# Fitting an antibody to a DUF302 protein

How does a binder cover greasy side chains without stranding the charged and polar groups beside them? This site on a DUF302 domain-containing protein from Pseudomonadota mixes all three across helices, strands and loops. Our binder is an antibody Fv, and each trial alters the best version so far, called the working design. All structures and binding outcomes here come from computation, and none has been measured.

Target sequence: MPDEKLKKLCDNATAAHARIQQEFITINPIVGVSQHMRQNGVPADAMTIECFGSDKRIILVLHDQAPDLISYQLTYKDKDPEKAFMRIPFSEMTADKLYELIKEYFA

Starting antibody: VH: EVHLLESGGNLVQPGGSLRLSCAASGFTLGVFRESWVRQAPGKGLEWVSGVYTIIDVADYADAVKGRFTITRDNSKNTLYLQMNSLRAEDTAIYYCAKVWGSVDSTLQRSWGQGTLVTVSS VL: DIQMTQSPSSLSASVGDRVTITCQASQDISSLLAWYQQKPGKAPELRIYDASKLHTGVPSRFSGSGSGTDFTFTISSLQPEDIATYYCQQYRSTLWTFGPGTKVDIK

Predicted structure:
Amino acid sequence: MPDEKLKKLCDNATAAHARIQQEFITINPIVGVSQHMRQNGVPADAMTIECFGSDKRIILVLHDQAPDLISYQLTYKDKDPEKAFMRIPFSEMTADKLYELIKEYFA
Amino acid sequence: EVHLLESGGNLVQPGGSLRLSCAASGFTLGVFRESWVRQAPGKGLEWVSGVYTIIDVADYADAVKGRFTITRDNSKNTLYLQMNSLRAEDTAIYYCAKVWGSVDSTLQRSWGQGTLVTVSS
Amino acid sequence: DIQMTQSPSSLSASVGDRVTITCQASQDISSLLAWYQQKPGKAPELRIYDASKLHTGVPSRFSGSGSGTDFTFTISSLQPEDIATYYCQQYRSTLWTFGPGTKVDIK
């Protein structure tokens, strides 16, 4: 089931990315997926959202031990935020929600 | 440079309680797994408990479940292990260990030097 | 629980010898296995993760291989500073388990 949730998150991010590119010239998000945590003993996958020319990044984490939740932070490249992750139901991290996060954080 | 320092190890009687602390400093990247690992004198390593920090979920080895509680105080950057109903077989050096780094690169594993807990009549 | 075994329990070898330690898991753990070195009176130190990947700063004489249930740790040319006990550790499960250890001494 983790692979299906990661795929759904990627689909939502793709839809949000497309909408952002249609509506904003200056926001060009780059979406990455990482399994480095899993290789190192943390059973989770991460999605990162960054924009070229910005220090900002959004980190989203799907953790196997909390399958109904998604955790995210609005943070910066190459820094660990001091704040705890926000946690919401996975079903609420929709394409619309991602669009709003990207628009508000990178604008 | 990251540092982990355990404290609170002591001599206690069976049935007693003890709280271990692990103070962390120098971490400038994310910490994603925090654990207690113990080693009885002359024996191997035994994982005791851990927290997945992003989701704030704790796990326990069967031998300590119901008796030990792992907690965190993020404001003090400190991990705790509350140990109740202690038994002779809980005698060990207790290490704190953390998995940390960036979500999109190789993670590191850091250990403290341990604190000794002795459970004896 | 995933049980781990190691072989041999101890060994003695000369400086320059190739040393091989094996580790077996009671069920498939994929590549989610670490090797630790513990010197007397010290905390364990990671040497290999993800079955075969060298941790940062670890000398190239150390290597690991295997997947599934059978894993091997090799020191290609034993050095005096390699005297230690070596532990394998699975992290396929959130309930981490260690092997019983292999004590390595110099003749």

Antibody residues carry HC or LC for heavy or light chain, and unprefixed residues belong to the target. Numbering runs sequentially along each chain.

## Trial 1

HC Tyr52 lies against Val42, Pro43, His63 and Gln65, and HC Ile55 against His63, Gln65 and Ala66. HC Val103 touches Met37, Ala46 and Ile59, while HC Leu107 meets Met37 and Asn40. Does putting tryptophan, valine, isoleucine and phenylalanine in their respective places improve binding?

Prediction: Yes, and all four substitutions enter the working design.

HC Trp52 additionally reaches Gly41, and HC Phe107 reaches Val42, while HC Val55 gives up Gln65. HC Ile103 trades Ala46 for Arg57, and its backbone hydrogen bond moves from Ser34 to Asp80. Fuller nonpolar coverage may help, though no single substitution can claim the credit.

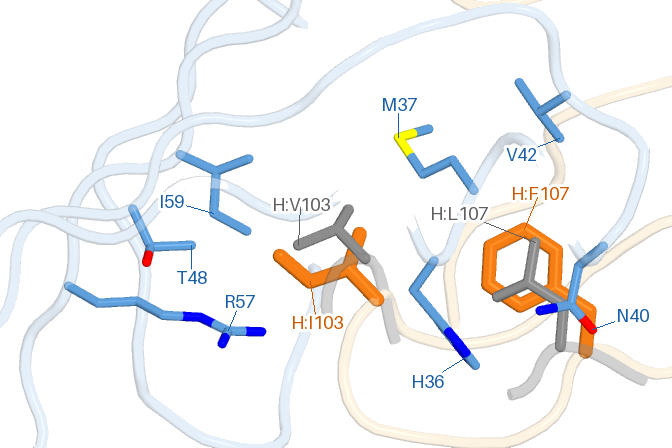
Isoleucine in place of HC Val103 and phenylalanine in place of HC Leu107 near Met37, Val42 and Ile59, with old side chains gray, new ones orange and target residues blue. Throughout, dashed lines are the polar contacts of just the one model drawn; a bond that most other predictions lack is treated as absent in the text.

## Trial 2

HC Trp52 and HC Val55 flank His63, HC Asp56 forms a salt bridge with Arg87, and HC Phe107 covers Met37, Asn40 and Val42. Would histidine, isoleucine, glycine and lysine in their respective places disrupt binding?

Prediction: Yes, severely.

No reliable pose emerges, so contacts cannot explain the result. Shrinking one ring and exchanging another for a charge plausibly suits the surface around Val42 poorly.

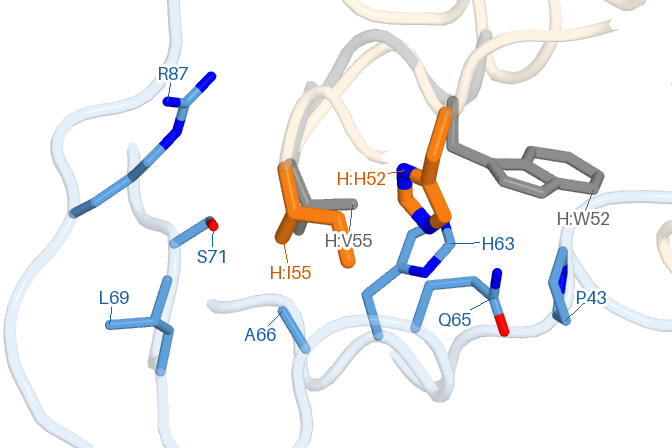
Histidine in place of HC Trp52 and isoleucine in place of HC Val55, overlaid on the earlier pose near Pro43, His63 and Ala66.

## Trial 3

HC Phe32 rests on Met37, Val42 and Phe85, and HC Thr53 grazes Arg87. LC Tyr49 brushes Gln39 and Asn40, while LC Tyr91 hydrogen-bonds to the Gln39 backbone. What happens with glutamate in place of HC Phe32, tyrosine in place of HC Thr53 and alanine in place of both LC tyrosines?

Prediction: Binding gets much weaker.

HC Glu32 keeps only Val42, and the alanines scarcely reach the target, although HC Tyr53 gains a backbone hydrogen bond to Arg87. Lost packing and a charge on greasy surface are likely costs.

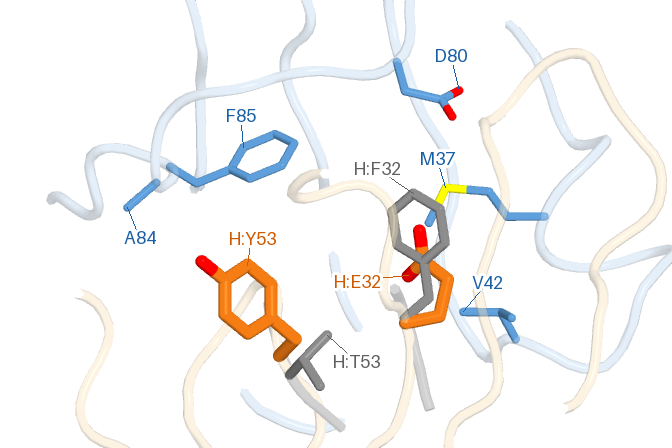
Glutamate in place of HC Phe32 and tyrosine in place of HC Thr53, with Met37, Val42 and Phe85.

## Trial 4

HC Gly101 skims Asp80, and HC Ser105 makes a backbone hydrogen bond to His36. Do valine in place of the glycine and asparagine in place of the serine render the binder less effective?

Prediction: Yes, far less effective.

HC Val101 finds Met37, Asn40 and Val42, but the His36 bond disappears, as do bonds from HC Ser102 and HC Ile103 to Asp80. The added bulk may distort this loop.

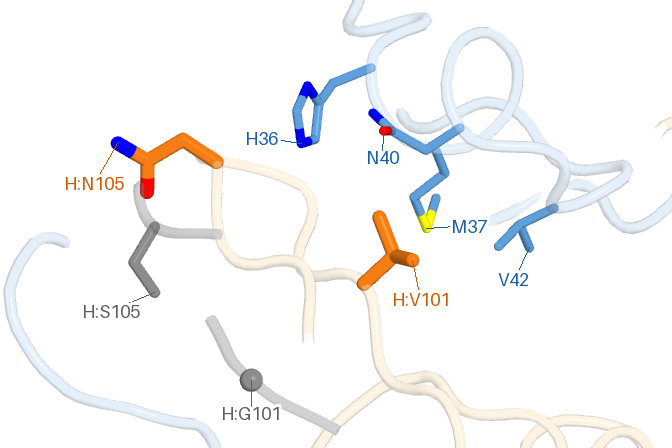
Valine in place of HC Gly101 and asparagine in place of HC Ser105 near His36, Met37 and Asn40, with the old binder overlaid on the new pose.

## Trial 5

HC Val57 leans on Gln65, to which HC Asp59 hydrogen-bonds. Do asparagine in place of HC Val57 and threonine in place of HC Asp59 improve binding?

Prediction: No, they make it much worse.

Asparagine maintains the contact, but threonine loses the hydrogen bond, and HC Asp56 parts from Arg87. Threonine may be too short to partner Gln65, though its effect is not isolated.

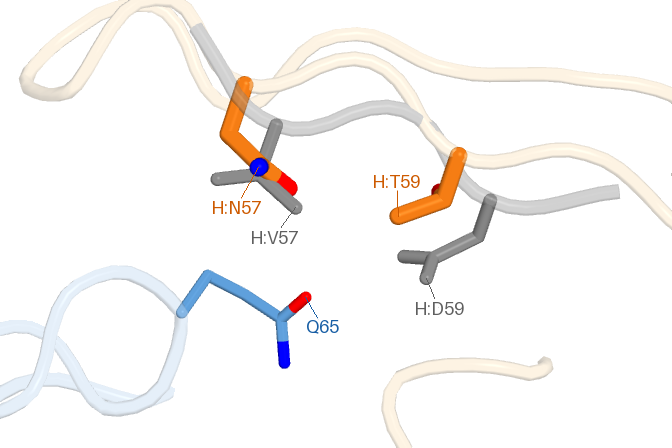
Asparagine in place of HC Val57 and threonine in place of HC Asp59, beside Gln65.

## Trial 6

HC Trp52 spans Gly41 to Pro43, His63 and Gln65, while LC Lys53 hydrogen-bonds to Gln39. Would tyrosine in place of the tryptophan and threonine in place of the lysine disrupt binding?

Prediction: Yes, binding is badly disrupted.

Tyrosine surrenders only Gly41, whereas LC Thr53 has no lasting contact and LC Asp50 also leaves Gln39. The light chain's loosened hold seems the likelier cause.

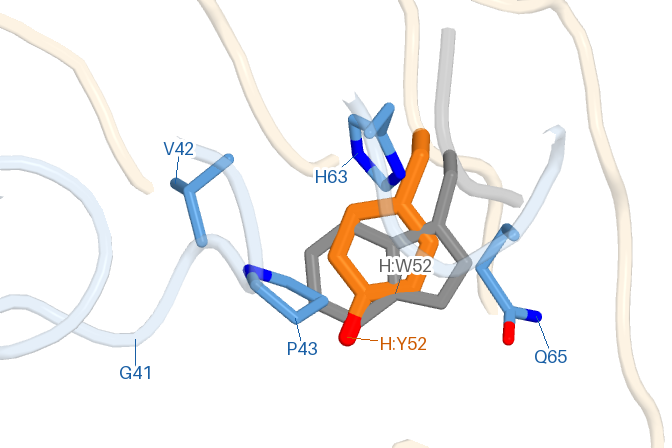
Tyrosine in place of HC Trp52, among Gly41, Val42, Pro43, His63 and Gln65.

## Trial 7

HC Gly30 only just reaches Asp80. What happens to binding if we go with leucine in its place?

Prediction: It improves, and leucine joins the working design.

HC Leu30 settles against Asp80 and Phe85, and its backbone hydrogen-bonds to that of Asp80. Next door, HC Val31 meets Glu82. Leucine probably supplies packing while steadying a flexible loop, enough to outweigh losses that include the HC Asp56 salt bridge.

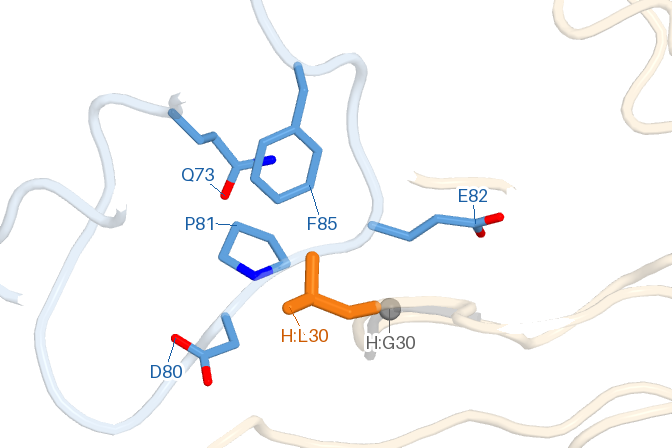
Leucine in place of HC Gly30, near Asp80, Glu82 and Phe85.

## Trial 8

HC Trp52 now covers Val42, Pro43, His63 and Gln65, and HC Ile103 touches Met37, Arg57 and Ile59. Does restoring tyrosine and valine in their respective places render the binder less effective?

Prediction: No, it is about equally effective, and the working design stands.

Tyrosine keeps the same partners. Valine retains Met37 and Ile59, regains Ala46 and switches its backbone hydrogen bond from Asp80 to Ser34. Both positions apparently tolerate close chemical relatives.

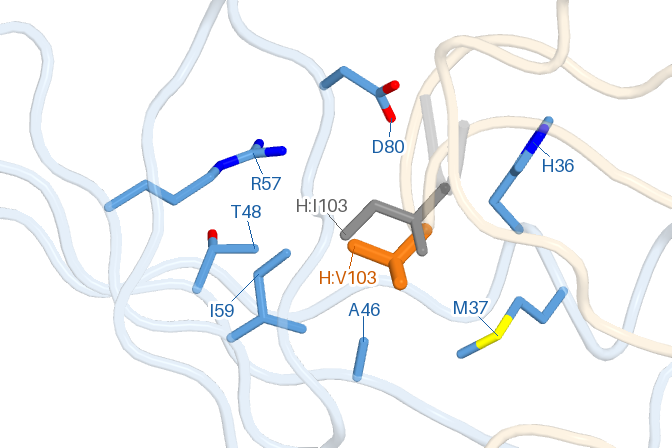
Valine in place of HC Ile103, near Met37, Ala46 and Ile59.

## Trial 9

HC Leu30 contacts Asp80 and Phe85, and HC Phe32 sits on Met37 and Val42. Do alanine in place of the leucine and tyrosine in place of the phenylalanine improve binding?

Prediction: No, the pair is roughly neutral and is not kept.

Both newcomers touch Pro81, which also becomes alanine's backbone partner. These contacts may offset the loss of leucine's packing.

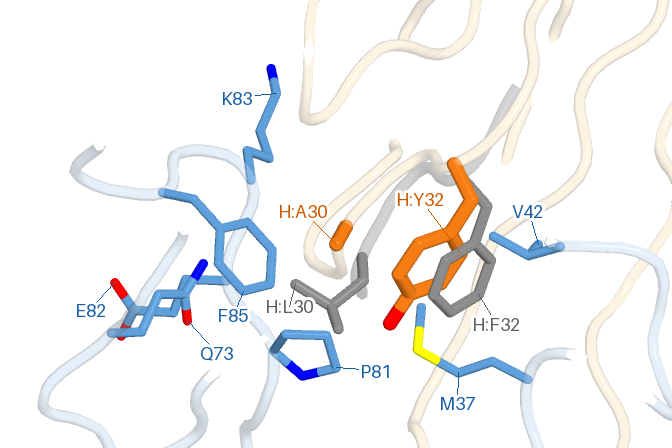
Alanine in place of HC Leu30 and tyrosine in place of HC Phe32, with Met37, Pro81 and Phe85.

## Trial 10

HC Ile54 nestles against Val61 and Phe85, and LC Tyr91 against Asn40. Would tryptophan in place of HC Ile54 and leucine in place of LC Tyr91 disrupt binding?

Prediction: Yes, binding suffers.

Tryptophan adds Ile59 and a backbone hydrogen bond to Ser71, but leucine only grazes Asn40 and Gly41. LC Leu32 loses Asn40, and HC Phe107 loses Val42. The large ring may gain its contacts by shifting other parts of the interface.

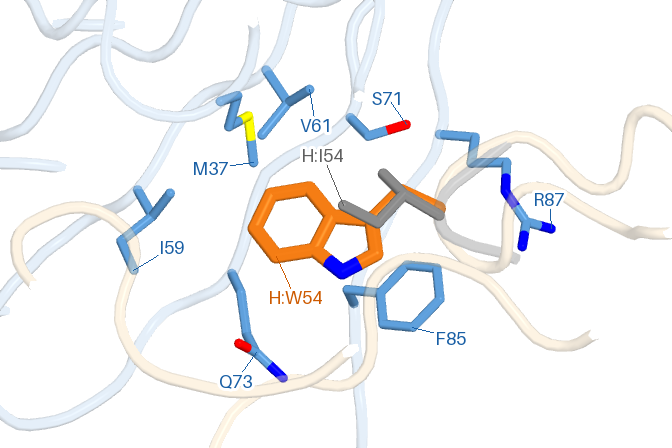
Tryptophan in place of HC Ile54, near Ile59, Val61, Ser71 and Phe85.

## Trial 11

Again HC Ile54 starts on Val61 and Phe85, and LC Tyr91 on Asn40. What happens with leucine and aspartate in their respective places?

Prediction: Binding gets weaker.

Leucine preserves isoleucine's contacts, while aspartate meets Gly41 instead of Asn40, and LC Leu32 loses both. An unpaired charge could be responsible, as could leucine's different shape.

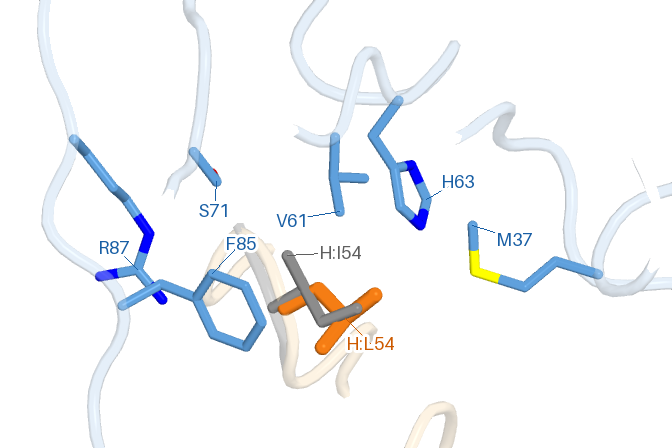
Leucine in place of HC Ile54, near Val61, Phe85 and Arg87.

## Trial 12

HC Val31 rests against Glu82, and HC Ser105 makes its backbone hydrogen bond to His36. Do threonine in place of the valine and glycine in place of the serine render the binder less effective?

Prediction: No, more effective, and both substitutions are carried forward.

Threonine hydrogen-bonds to Glu82 through side chain and backbone, while glycine preserves the His36 bond. A hydroxyl probably suits the carboxylate better than a methyl does, though glycine may contribute too.

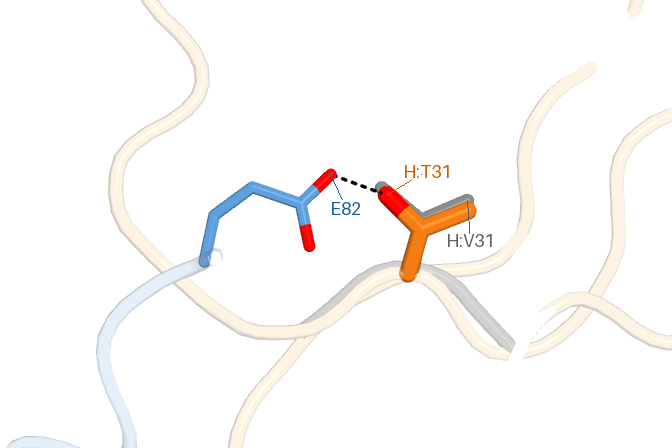
Threonine in place of HC Val31, beside Glu82.

## Trial 13

HC Thr28 shares a backbone hydrogen bond with Glu82, HC Leu30 touches Asp80 and Phe85, HC Thr31 bonds to Glu82, and HC Phe32 covers Met37 and Val42. Does putting asparagine, lysine, lysine and tryptophan in their respective places improve binding?

Prediction: No, it makes binding worse.

HC Lys31 forms a salt bridge with Glu82 and HC Trp32 reaches Val61, but the backbone bonds to Glu82 vanish and HC Lys30 packs only against Phe85. A new charge pair may not repay those losses.

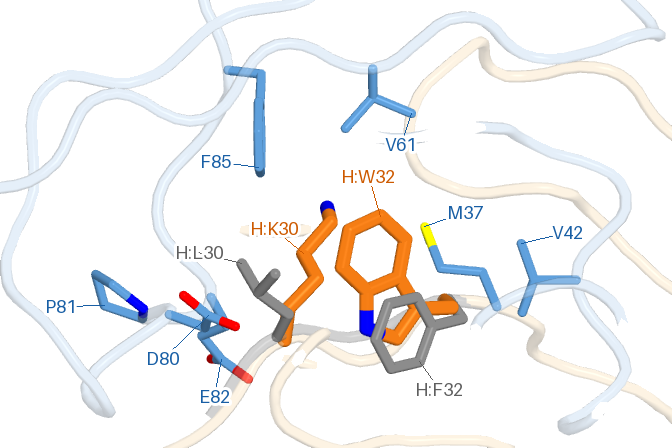
Lysine in place of HC Leu30 and tryptophan in place of HC Phe32, with Met37, Val61, Asp80 and Phe85.

## Trial 14

HC Leu30 meets Asp80 and Phe85, HC Phe32 meets Met37 and Val42, HC Phe107 spans His36, Met37, Asn40 and Val42, and LC Leu32 touches Asn40. Would isoleucine, tyrosine, valine and valine in their respective places disrupt binding?

Prediction: Yes, binding is disrupted.

Tyrosine keeps its predecessor's partners, but HC Ile30 loses Asp80, HC Val107 retains only Asn40, and LC Val32 hardly reaches the target. Thinner coverage of the helix and loop is the likely cost.

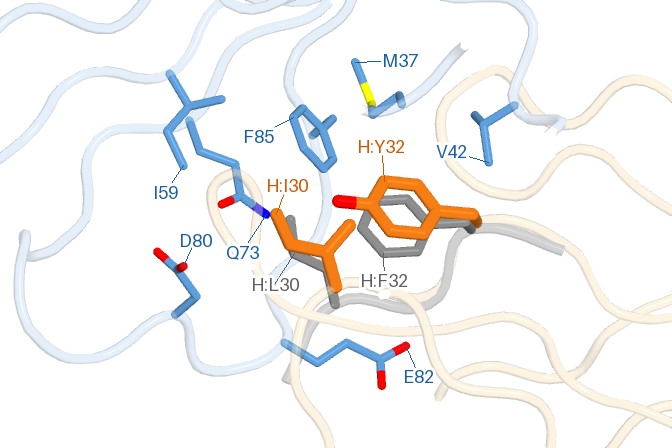
Isoleucine in place of HC Leu30 and tyrosine in place of HC Phe32, with Met37, Val42, Asp80 and Phe85.

## Trial 15

HC Val55 fits against His63 and Ala66, while HC Arg109 brushes Asn40. What happens with tyrosine in place of the valine and serine in place of the arginine?

Prediction: Binding gets far weaker.

The complex has no dependable pose, leaving the cause uncertain. Tyrosine may be too large for a spot that accepts valine or isoleucine.

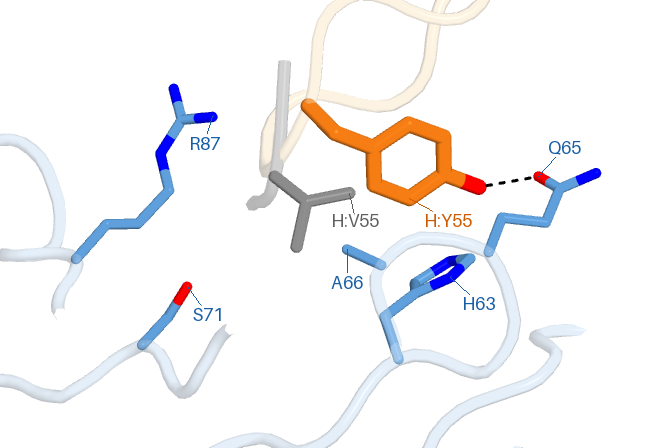
Tyrosine in place of HC Val55, near His63, Gln65 and Ala66.

## Trial 16

HC Phe32 touches Met37 and Val42, HC Ser102 touches Asp80, HC Phe107 covers His36, Met37, Asn40 and Val42, and LC Tyr91 meets Asn40. Do leucine, lysine, tyrosine and glutamine in their respective places render the binder less effective?

Prediction: No, it is about as effective, so the working design is unchanged.

Leucine loses Met37, tyrosine loses Val42 and glutamine makes only glancing contact. HC Lys102 lies along Asp78 and Asp80, where its positive charge may compensate, although no salt bridge appears.

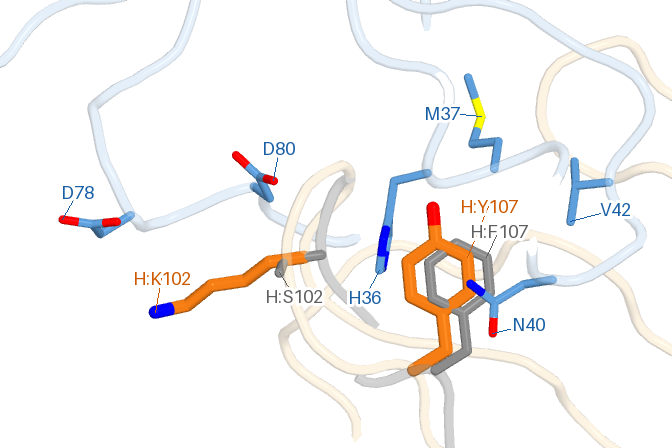
Tyrosine in place of HC Phe107 and lysine in place of HC Ser102, with His36, Met37, Asp78 and Asp80.

## What this target wants

The best design comes from trial 12 and is predicted to bind far better than the start, with a confidently modelled interface. It carries HC Leu30, HC Thr31, HC Trp52, HC Val55, HC Ile103, HC Gly105 and HC Phe107.

Final antibody: VH: EVHLLESGGNLVQPGGSLRLSCAASGFTLLTFRESWVRQAPGKGLEWVSGVWTIVDVADYADAVKGRFTITRDNSKNTLYLQMNSLRAEDTAIYYCAKVWGSIDGTFQRSWGQGTLVTVSS VL: DIQMTQSPSSLSASVGDRVTITCQASQDISSLLAWYQQKPGKAPELRIYDASKLHTGVPSRFSGSGSGTDFTFTISSLQPEDIATYYCQQYRSTLWTFGPGTKVDIK

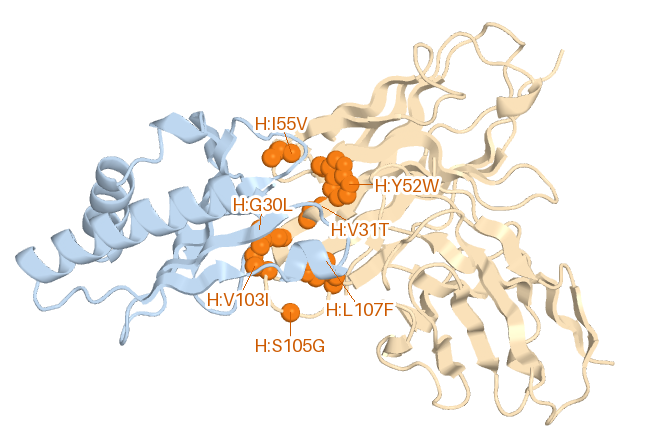
The final complex, with the target pale blue, the binder pale orange and side chains that differ from the start as orange spheres.

The predictions favor a largely nonpolar heavy-chain core. Aromatic rings at HC 32, HC 52 and HC 107 surround Val42, isoleucine or valine at HC 103 covers Met37 and Ile59, HC Ile54 meets Val61 and Phe85, and a compact aliphatic residue at HC 55 fits His63 and Ala66.

Along the acidic loop from Asp80 to Glu82, they favor backbone hydrogen bonds, with leucine at HC 30 and probably a hydroxyl at HC 31. Only the leucine's benefit is shown in isolation. HC Asp104 pairs with Arg57, while LC Leu32 and LC Tyr91 support Asn40.

They disfavor combinations that put charge at HC 32 or HC 107, add bulk at HC 54, HC 55 or HC 101, or remove hydrogen-bond partners of Gln39 and Gln65. Because those substitutions come in groups, each warning remains an inference.